User: A strand arginine of this ABM domain-containing protein is cradled by a nanobody's CDR3.

Target: MIAVIAEVRVKDGAESDFVAVVEALSRRVHEHEPGNLMYRLTRSPSETRQYKFIELYADGAALRAHGESPHFRASLDSMEGLLDGAPRIEYLDVVHLGE

Starting nanobody: QVQLQESGGGLVQPGGSLRLSCAASGFTFSDYAMSWVRQAPEKGLEWVSTIDKLELGAYYKDSVKGRFTVSRDNAKNTLYLQMNSLKPEDAAQYYCARIDNTRSGTPLEAIDLRGQGTQVTVSS

Backbone model:
Amino acid sequence: MIAVIAEVRVKDGAESDFVAVVEALSRRVHEHEPGNLMYRLTRSPSETRQYKFIELYADGAALRAHGESPHFRASLDSMEGLLDGAPRIEYLDVVHLGE
Amino acid sequence: QVQLQESGGGLVQPGGSLRLSCAASGFTFSDYAMSWVRQAPEKGLEWVSTIDKLELGAYYKDSVKGRFTVSRDNAKNTLYLQMNSLKPEDAAQYYCARIDNTRSGTPLEAIDLRGQGTQVTVSS
Repeated sequence: MIAVIAEVRVKDGAESDFVAVVEALSRRVHEHEPGNLMYRLTRSPSETRQYKFIELYADGAALRAHGESPHFRASLDSMEGLLDGAPRIEYLDVVHLGE
Repeated sequence: QVQLQESGGGLVQPGGSLRLSCAASGFTFSDYAMSWVRQAPEKGLEWVSTIDKLELGAYYKDSVKGRFTVSRDNAKNTLYLQMNSLKPEDAAQYYCARIDNTRSGTPLEAIDLRGQGTQVTVSS
């Protein structure tokens, strides 16, 4: 199981457009990605242009399927011009605490 | 022993093209997001582009979108920047940079390693 935390900074005034793009993306993830176990957009309560994607994938193949999907690639095109800089993306192995 | 070595800079006319390379050694290149940053004379350091470690995500400063392409070859431990349609304002020392994705802040604040740079000059 792989977790992804992607931090993005949204340009001032682009927040509503960004959320709309992510809403459409999230629906496609739920419809087409059986290997995605969680897909959540969060926002910093103190830095309102700072967002984090919190994601879980069953394995590396599921994560690759997400990155290669038409709906993810289309979302990157739709986000063009909405982001302030590059995302910071962490890939994390899930530690199973019931051993 | 961790090193980044840039090459491929030079003098071009406006509208010309250059391809920069950055050779990485002493660390696992494929584990890191990598960036290009630049500095013009008497100016601050400026973020240009970032490529994620999986090379499926590339991001650009607005003024270079459509003209510059960042890429990587993890088998060769090499980062590239293809620069097309060069303008006088692109003239700068260009640096290859390794990114610590655990750092918050600006793209520049995430740099934990930078090379010596390569000079790009655009003469009109």

Model: That is target R88, numbering each chain sequentially without an antibody scheme. All structures and outcomes here are computed, with no binding measured.

User: Binder K53 touches target Y91, while R103, G105 and T106 make backbone hydrogen bonds to target R88. Rate K53M, R103Y, G105R and T106D together.

Model: Very harmful, most likely. No reliable pose emerges, so contacts cannot identify the cause.

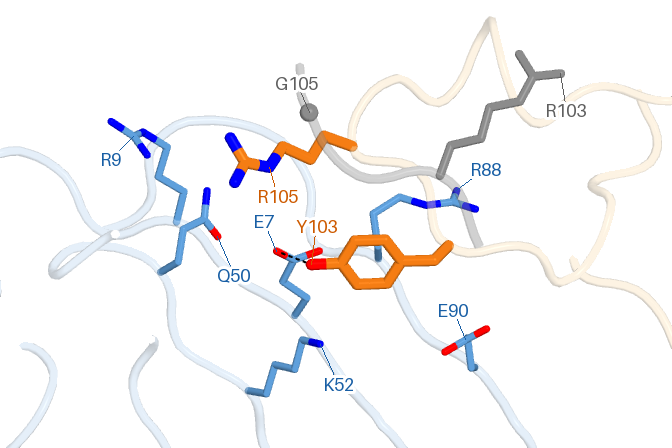
R103Y and G105R, old side chains gray and new orange, near target R88 and E90 in blue. The close-ups each come from a single predicted structure, whose polar contacts are dashed; the text follows the consensus of the predictions, so the two can differ.

User: Binder T50 touches target A86, K53 meets Y91, N101 hydrogen-bonds to I89's backbone, and T102 grazes E90. Do T50L, K53W, N101V and T102R make a better binder?

Model: No, a far worse one is predicted, with uncertain placement. Valine's side chain cannot hydrogen-bond, one possible cause among several.

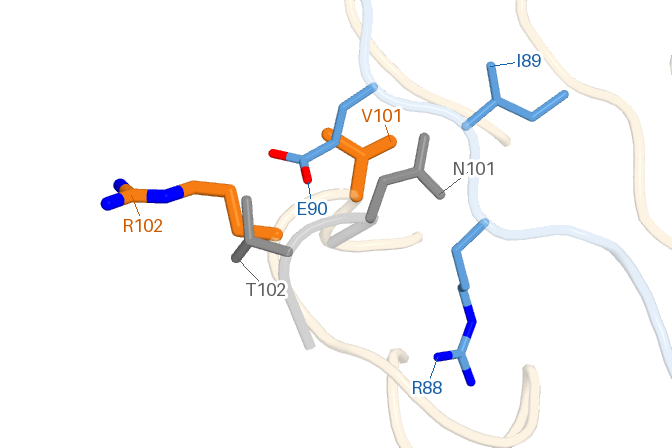
N101V and T102R, overlaid on the earlier pose, near target R88, I89 and E90.

User: Binder P107 rests on target G85. Is the P107V variant predicted to bind better?

Model: Yes, and it becomes the baseline. Valine contacts target A86. Binder D100 and N101 gain hydrogen bonds to target R88, which A110 leaves, and Y59 reaches target L76. Removing proline's constraint may let CDR3 settle.

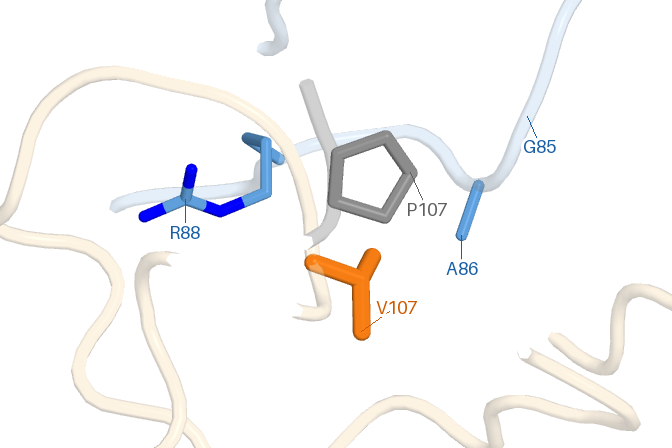
P107V beside target G85, A86 and R88.

User: Binder L56 lies against target G67 and E68. Rate L56V.

Model: Neutral, most likely, so leucine stays. Valine retains only G67, suggesting the E68 contact adds little.

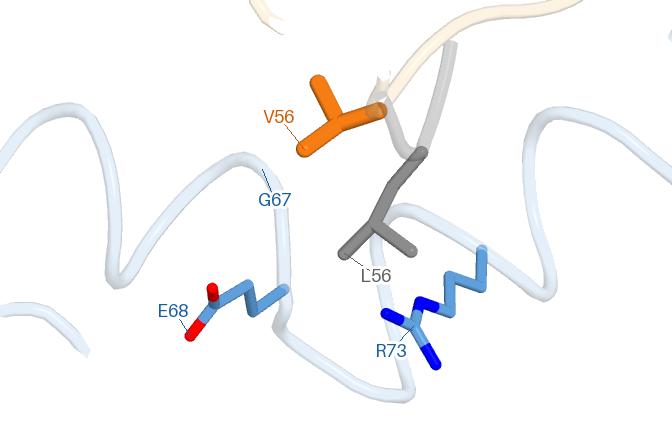
L56V beside target G67, E68 and R73.

User: Does L56M at that same spot improve binding, paired with S104R, where serine skims target R88?

Model: Yes, in the prediction, and both are kept. Methionine shifts to target L63, while arginine still only skims R88. The hydrophobic contact may help, though neither replacement is isolated.

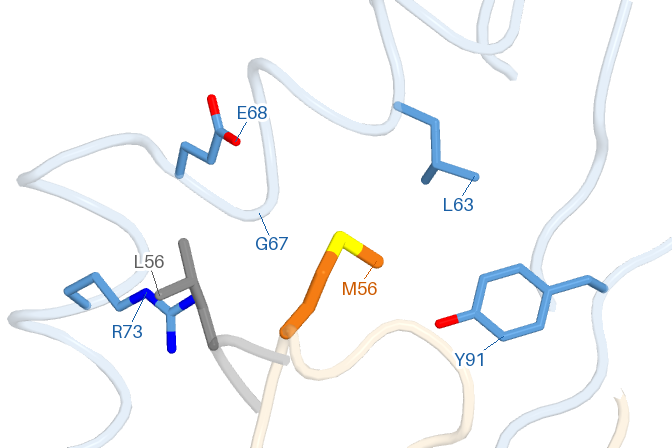
L56M near target L63, G67 and E68.

User: Binder G57 brushes target R73 and L76, and I99 brushes R88. Is the variant with G57R and I99L predicted better?

Model: No, far worse. Arginine forms a salt bridge with target E55 and contacts F72 and I89; leucine finds no lasting partner. The pose shifts and binder N101 releases R88, so accommodating arginine may cost more than it gains.

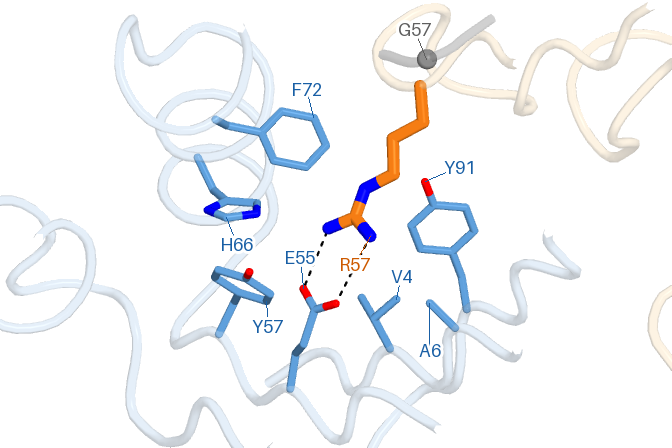
G57R near target E55, F72 and Y91.

User: Binder M56 contacts target L63, Y59 covers L76 and P87, G105 bonds to R88, and V107 meets A86. Rate M56G, Y59T, G105Q and V107I.

Model: Strongly harmful, most likely. With four contact positions changed and no dependable pose, the cause stays unresolved.

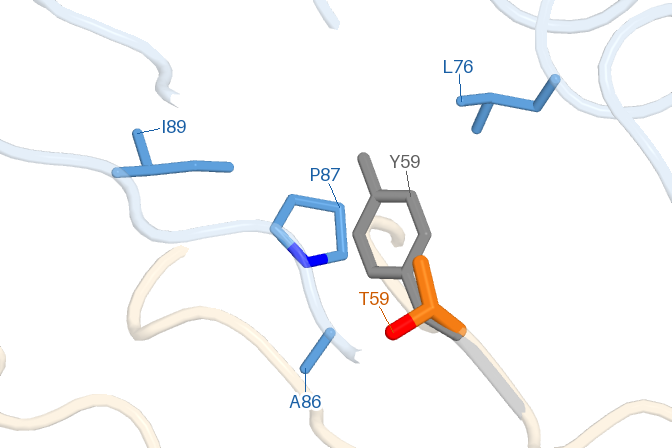
Y59T, overlaid on the earlier pose, near target L76, P87 and I89.

User: Does M56Q alone, replacing the methionine against target L63, make a better binder?

Model: No, a worse one is expected. Glutamine moves to target G67 and makes a backbone hydrogen bond with R73, while binder T50 gains target A86. Leaving L63 uncovered may explain the decline.

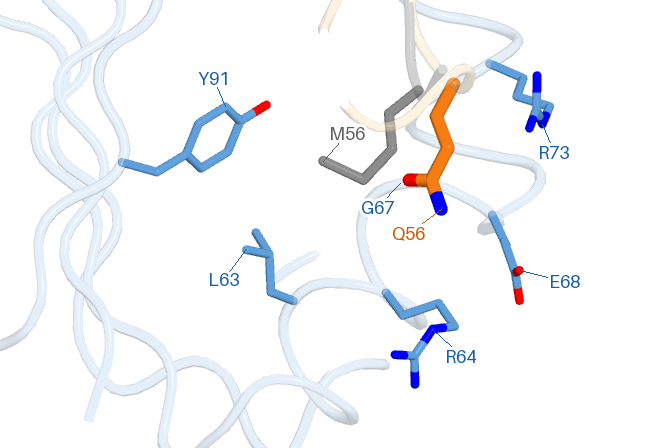
M56Q near target L63, G67 and R73.

User: Binder L54 contacts target Y91; E55 grazes target R73, G57 grazes R73 and L76, and T106 now only grazes R88. Is the L54M, E55L, G57T and T106S variant predicted better?

Model: Yes, and all four enter the baseline. M54 contacts target L63 and Y91, L55 covers L63 and G67, T57 meets L76, and S106 makes a backbone hydrogen bond to R88. Binder Y59 trades target L76 for I89. Broader nonpolar coverage of the helices plausibly helps, though individual contributions are unknown.

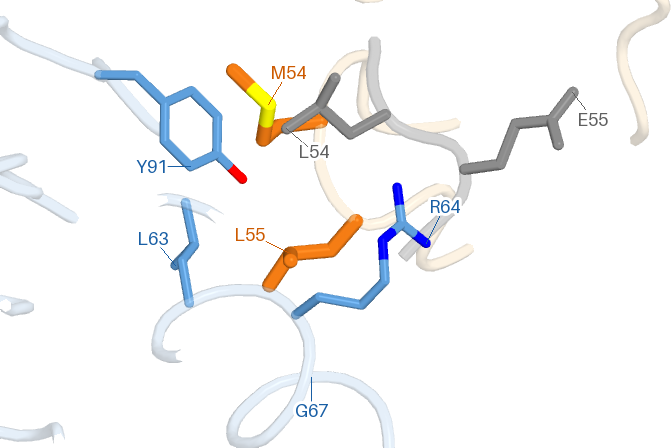
E55L and L54M near target L63, G67 and Y91, with the old binder overlaid on the new pose.

User: Binder T50 lightly touches target A86, and V107 sits against A86 and R88. Rate T50I with V107E.

Model: Very harmful, most likely. Isoleucine contacts A86, while glutamate bonds to its backbone and touches target G85. Binder K65 gains a salt bridge to target E80 and A110 regains R88, but D100 loses its R88 bond. Crowding or partly burying a charge might be responsible.

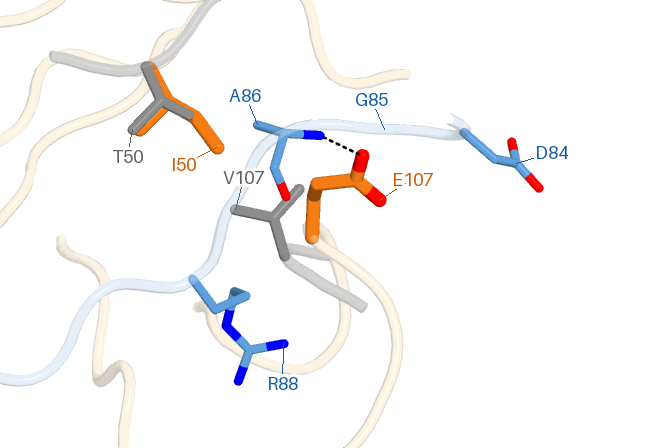
V107E and T50I near target G85, A86 and R88.

User: Binder L55 covers target L63 and G67, and A110 skims R88. Do L55I and A110S improve binding?

Model: No, predicted binding is much worse. Isoleucine exchanges target L63 for F72 and a backbone bond to R73. Serine still skims R88, but binder D100, N101 and S106 lose their hydrogen bonds to it, a plausible source of the drop.

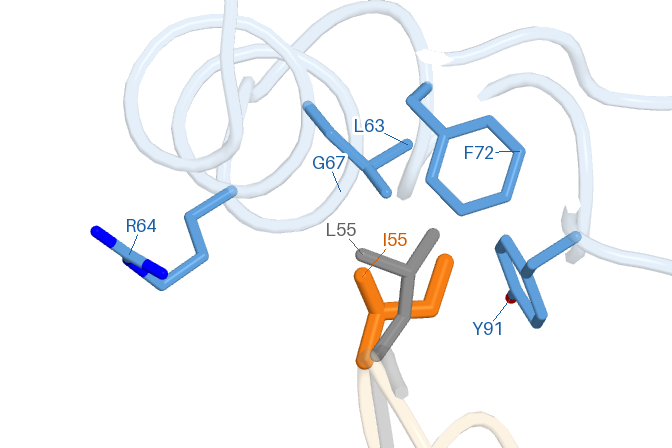
L55I near target L63, G67 and F72.

User: Binder D52 touches and hydrogen-bonds to target Y91, and D100 has a backbone bond to R88. Is the D52L and D100Q variant predicted better?

Model: No, far worse, without a credible pose. Leucine cannot reproduce aspartate's bond to tyrosine, though either replacement could be responsible.

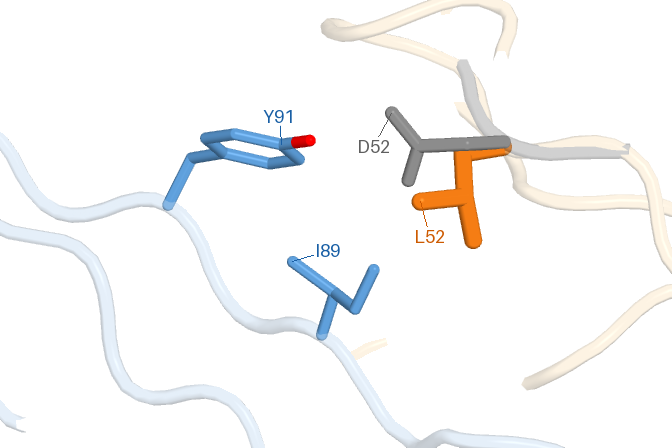
D52L, overlaid on the earlier pose, near target I89 and Y91.

User: Binder M54 spans target L63 and Y91. Rate M54D.

Model: Severely harmful, most likely, and placement becomes uncertain. A short, charged side chain probably cannot repay the cost of shedding water against this hydrophobic patch.

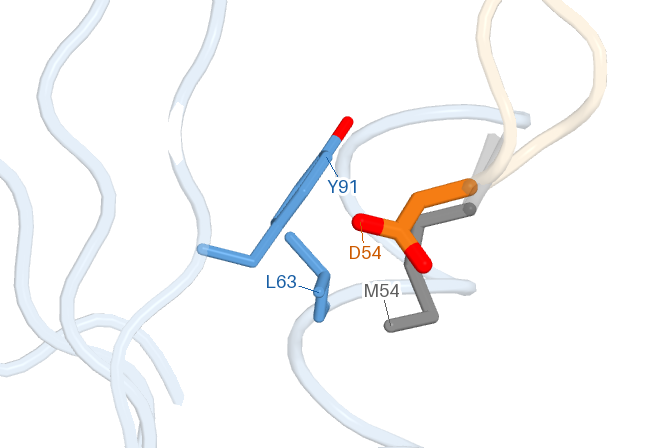
M54D, overlaid on the earlier pose, near target L63 and Y91.

User: Binder K53 leans on target Y91, while M56 now lacks a consistent contact. Do K53S and M56G make a better binder?

Model: Yes, by the prediction, and both carry forward. Serine only brushes Y91, and glycine has no stable partner, so contacts don't explain the gain. Methionine may be dispensable now that binder L55 covers target L63.

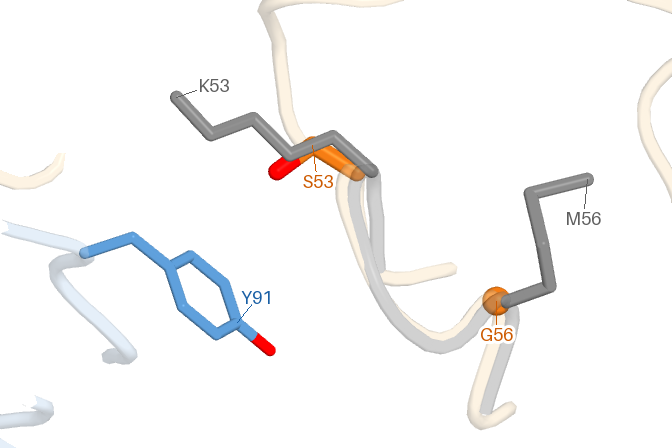
K53S and M56G with target Y91.

User: Binder M54 still rests on target Y91. Is the M54N variant predicted better?

Model: No, far worse, with no trustworthy pose. Asparagine is neutral, so its shared problem with aspartate is probably polarity or short reach rather than charge alone.

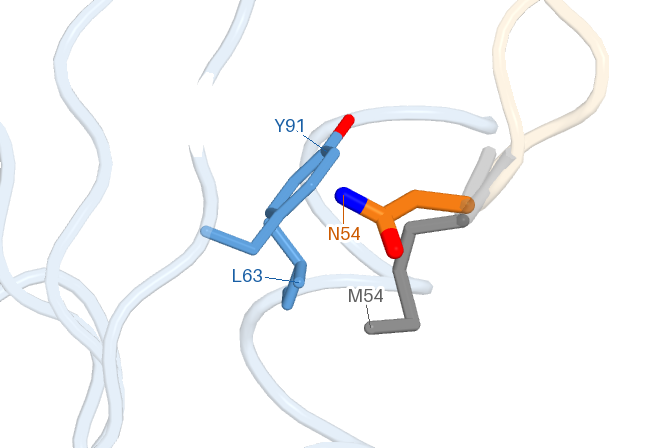
M54N, overlaid on the earlier pose, near target L63 and Y91.

User: Binder L55 contacts target L63 and G67, and T57 contacts F72 and L76. Rate L55I with T57V.

Model: Harmful, most likely. Valine keeps both partners, while isoleucine loses L63. Either isoleucine's branching near the backbone or the missing threonine hydroxyl could matter.

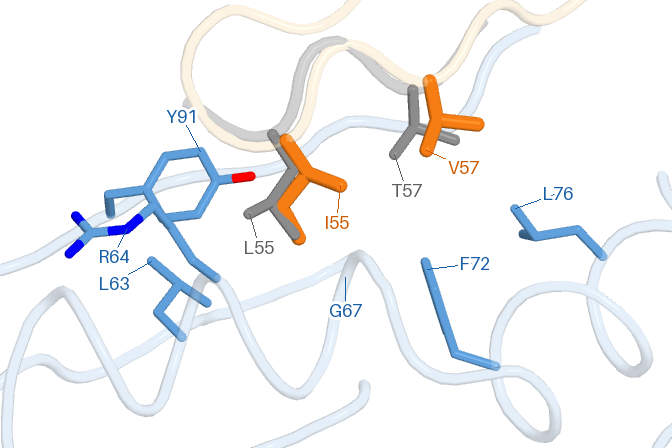
L55I and T57V near target L63, G67, F72 and L76.

User: Binder L55 has those same partners, and N101 touches and hydrogen-bonds to target R88 and I89. Do L55I and N101S improve binding?

Model: No, it is predicted to weaken. Isoleucine keeps both contacts this time, but serine only touches target E90. Binder Y59 loses target I89, and S106 loses its R88 bond. Serine may be too short to secure the strand, although L55I could also contribute.

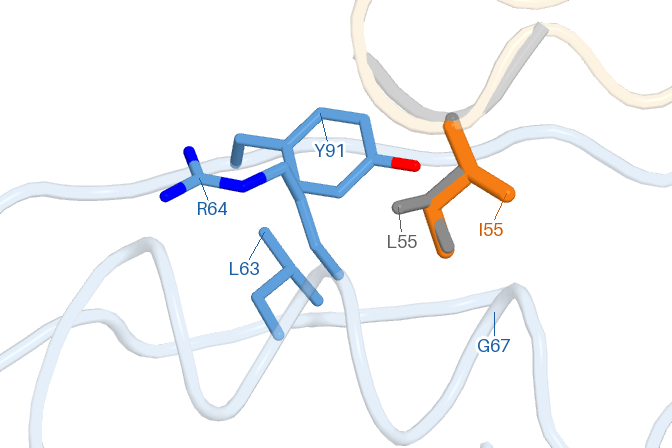
L55I near target L63, R64 and G67.

User: Which design comes out best overall?

Model: The baseline carrying K53S, L54M, E55L, L56G, G57T, S104R, T106S and P107V. It is predicted to bind far better than the start, with a confidently modelled interface.

Final nanobody: QVQLQESGGGLVQPGGSLRLSCAASGFTFSDYAMSWVRQAPEKGLEWVSTIDSMLGTAYYKDSVKGRFTVSRDNAKNTLYLQMNSLKPEDAAQYYCARIDNTRRGSVLEAIDLRGQGTQVTVSS

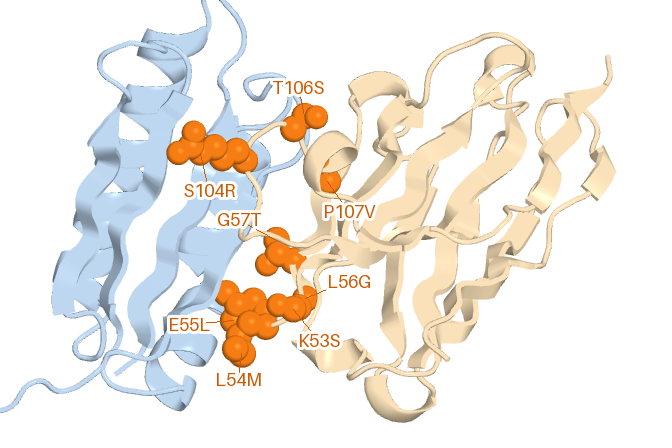
The final complex, target pale blue and binder pale orange, with side chains changed from the start as orange spheres.

User: What does this target want from a binder?

Model: The predictions favor a CDR3 that hydrogen-bonds around target R88, through backbone bonds at binder positions 100, 103, 105 and 106 and an asparagine at 101 that also holds target I89. Valine suits 107, against target A86, better than proline does.

In CDR2, they favor aspartate at 52 and a long nonpolar side chain at 54 for target Y91, leucine at 55 for L63 and G67, threonine at 57 for F72 and L76, and tyrosine at 59 for P87 and I89. Positions 53 and 56 can be small. In the framework, W47 covers target G85 and A86, D62 pairs with target K11, and K65 touches target E80.

The predictions argue most directly against short polar residues at 54. Isoleucine at 55, arginine at 57, glutamate at 107 and replacing D52 or N101 also look unfavorable, though that evidence comes only from combined replacements.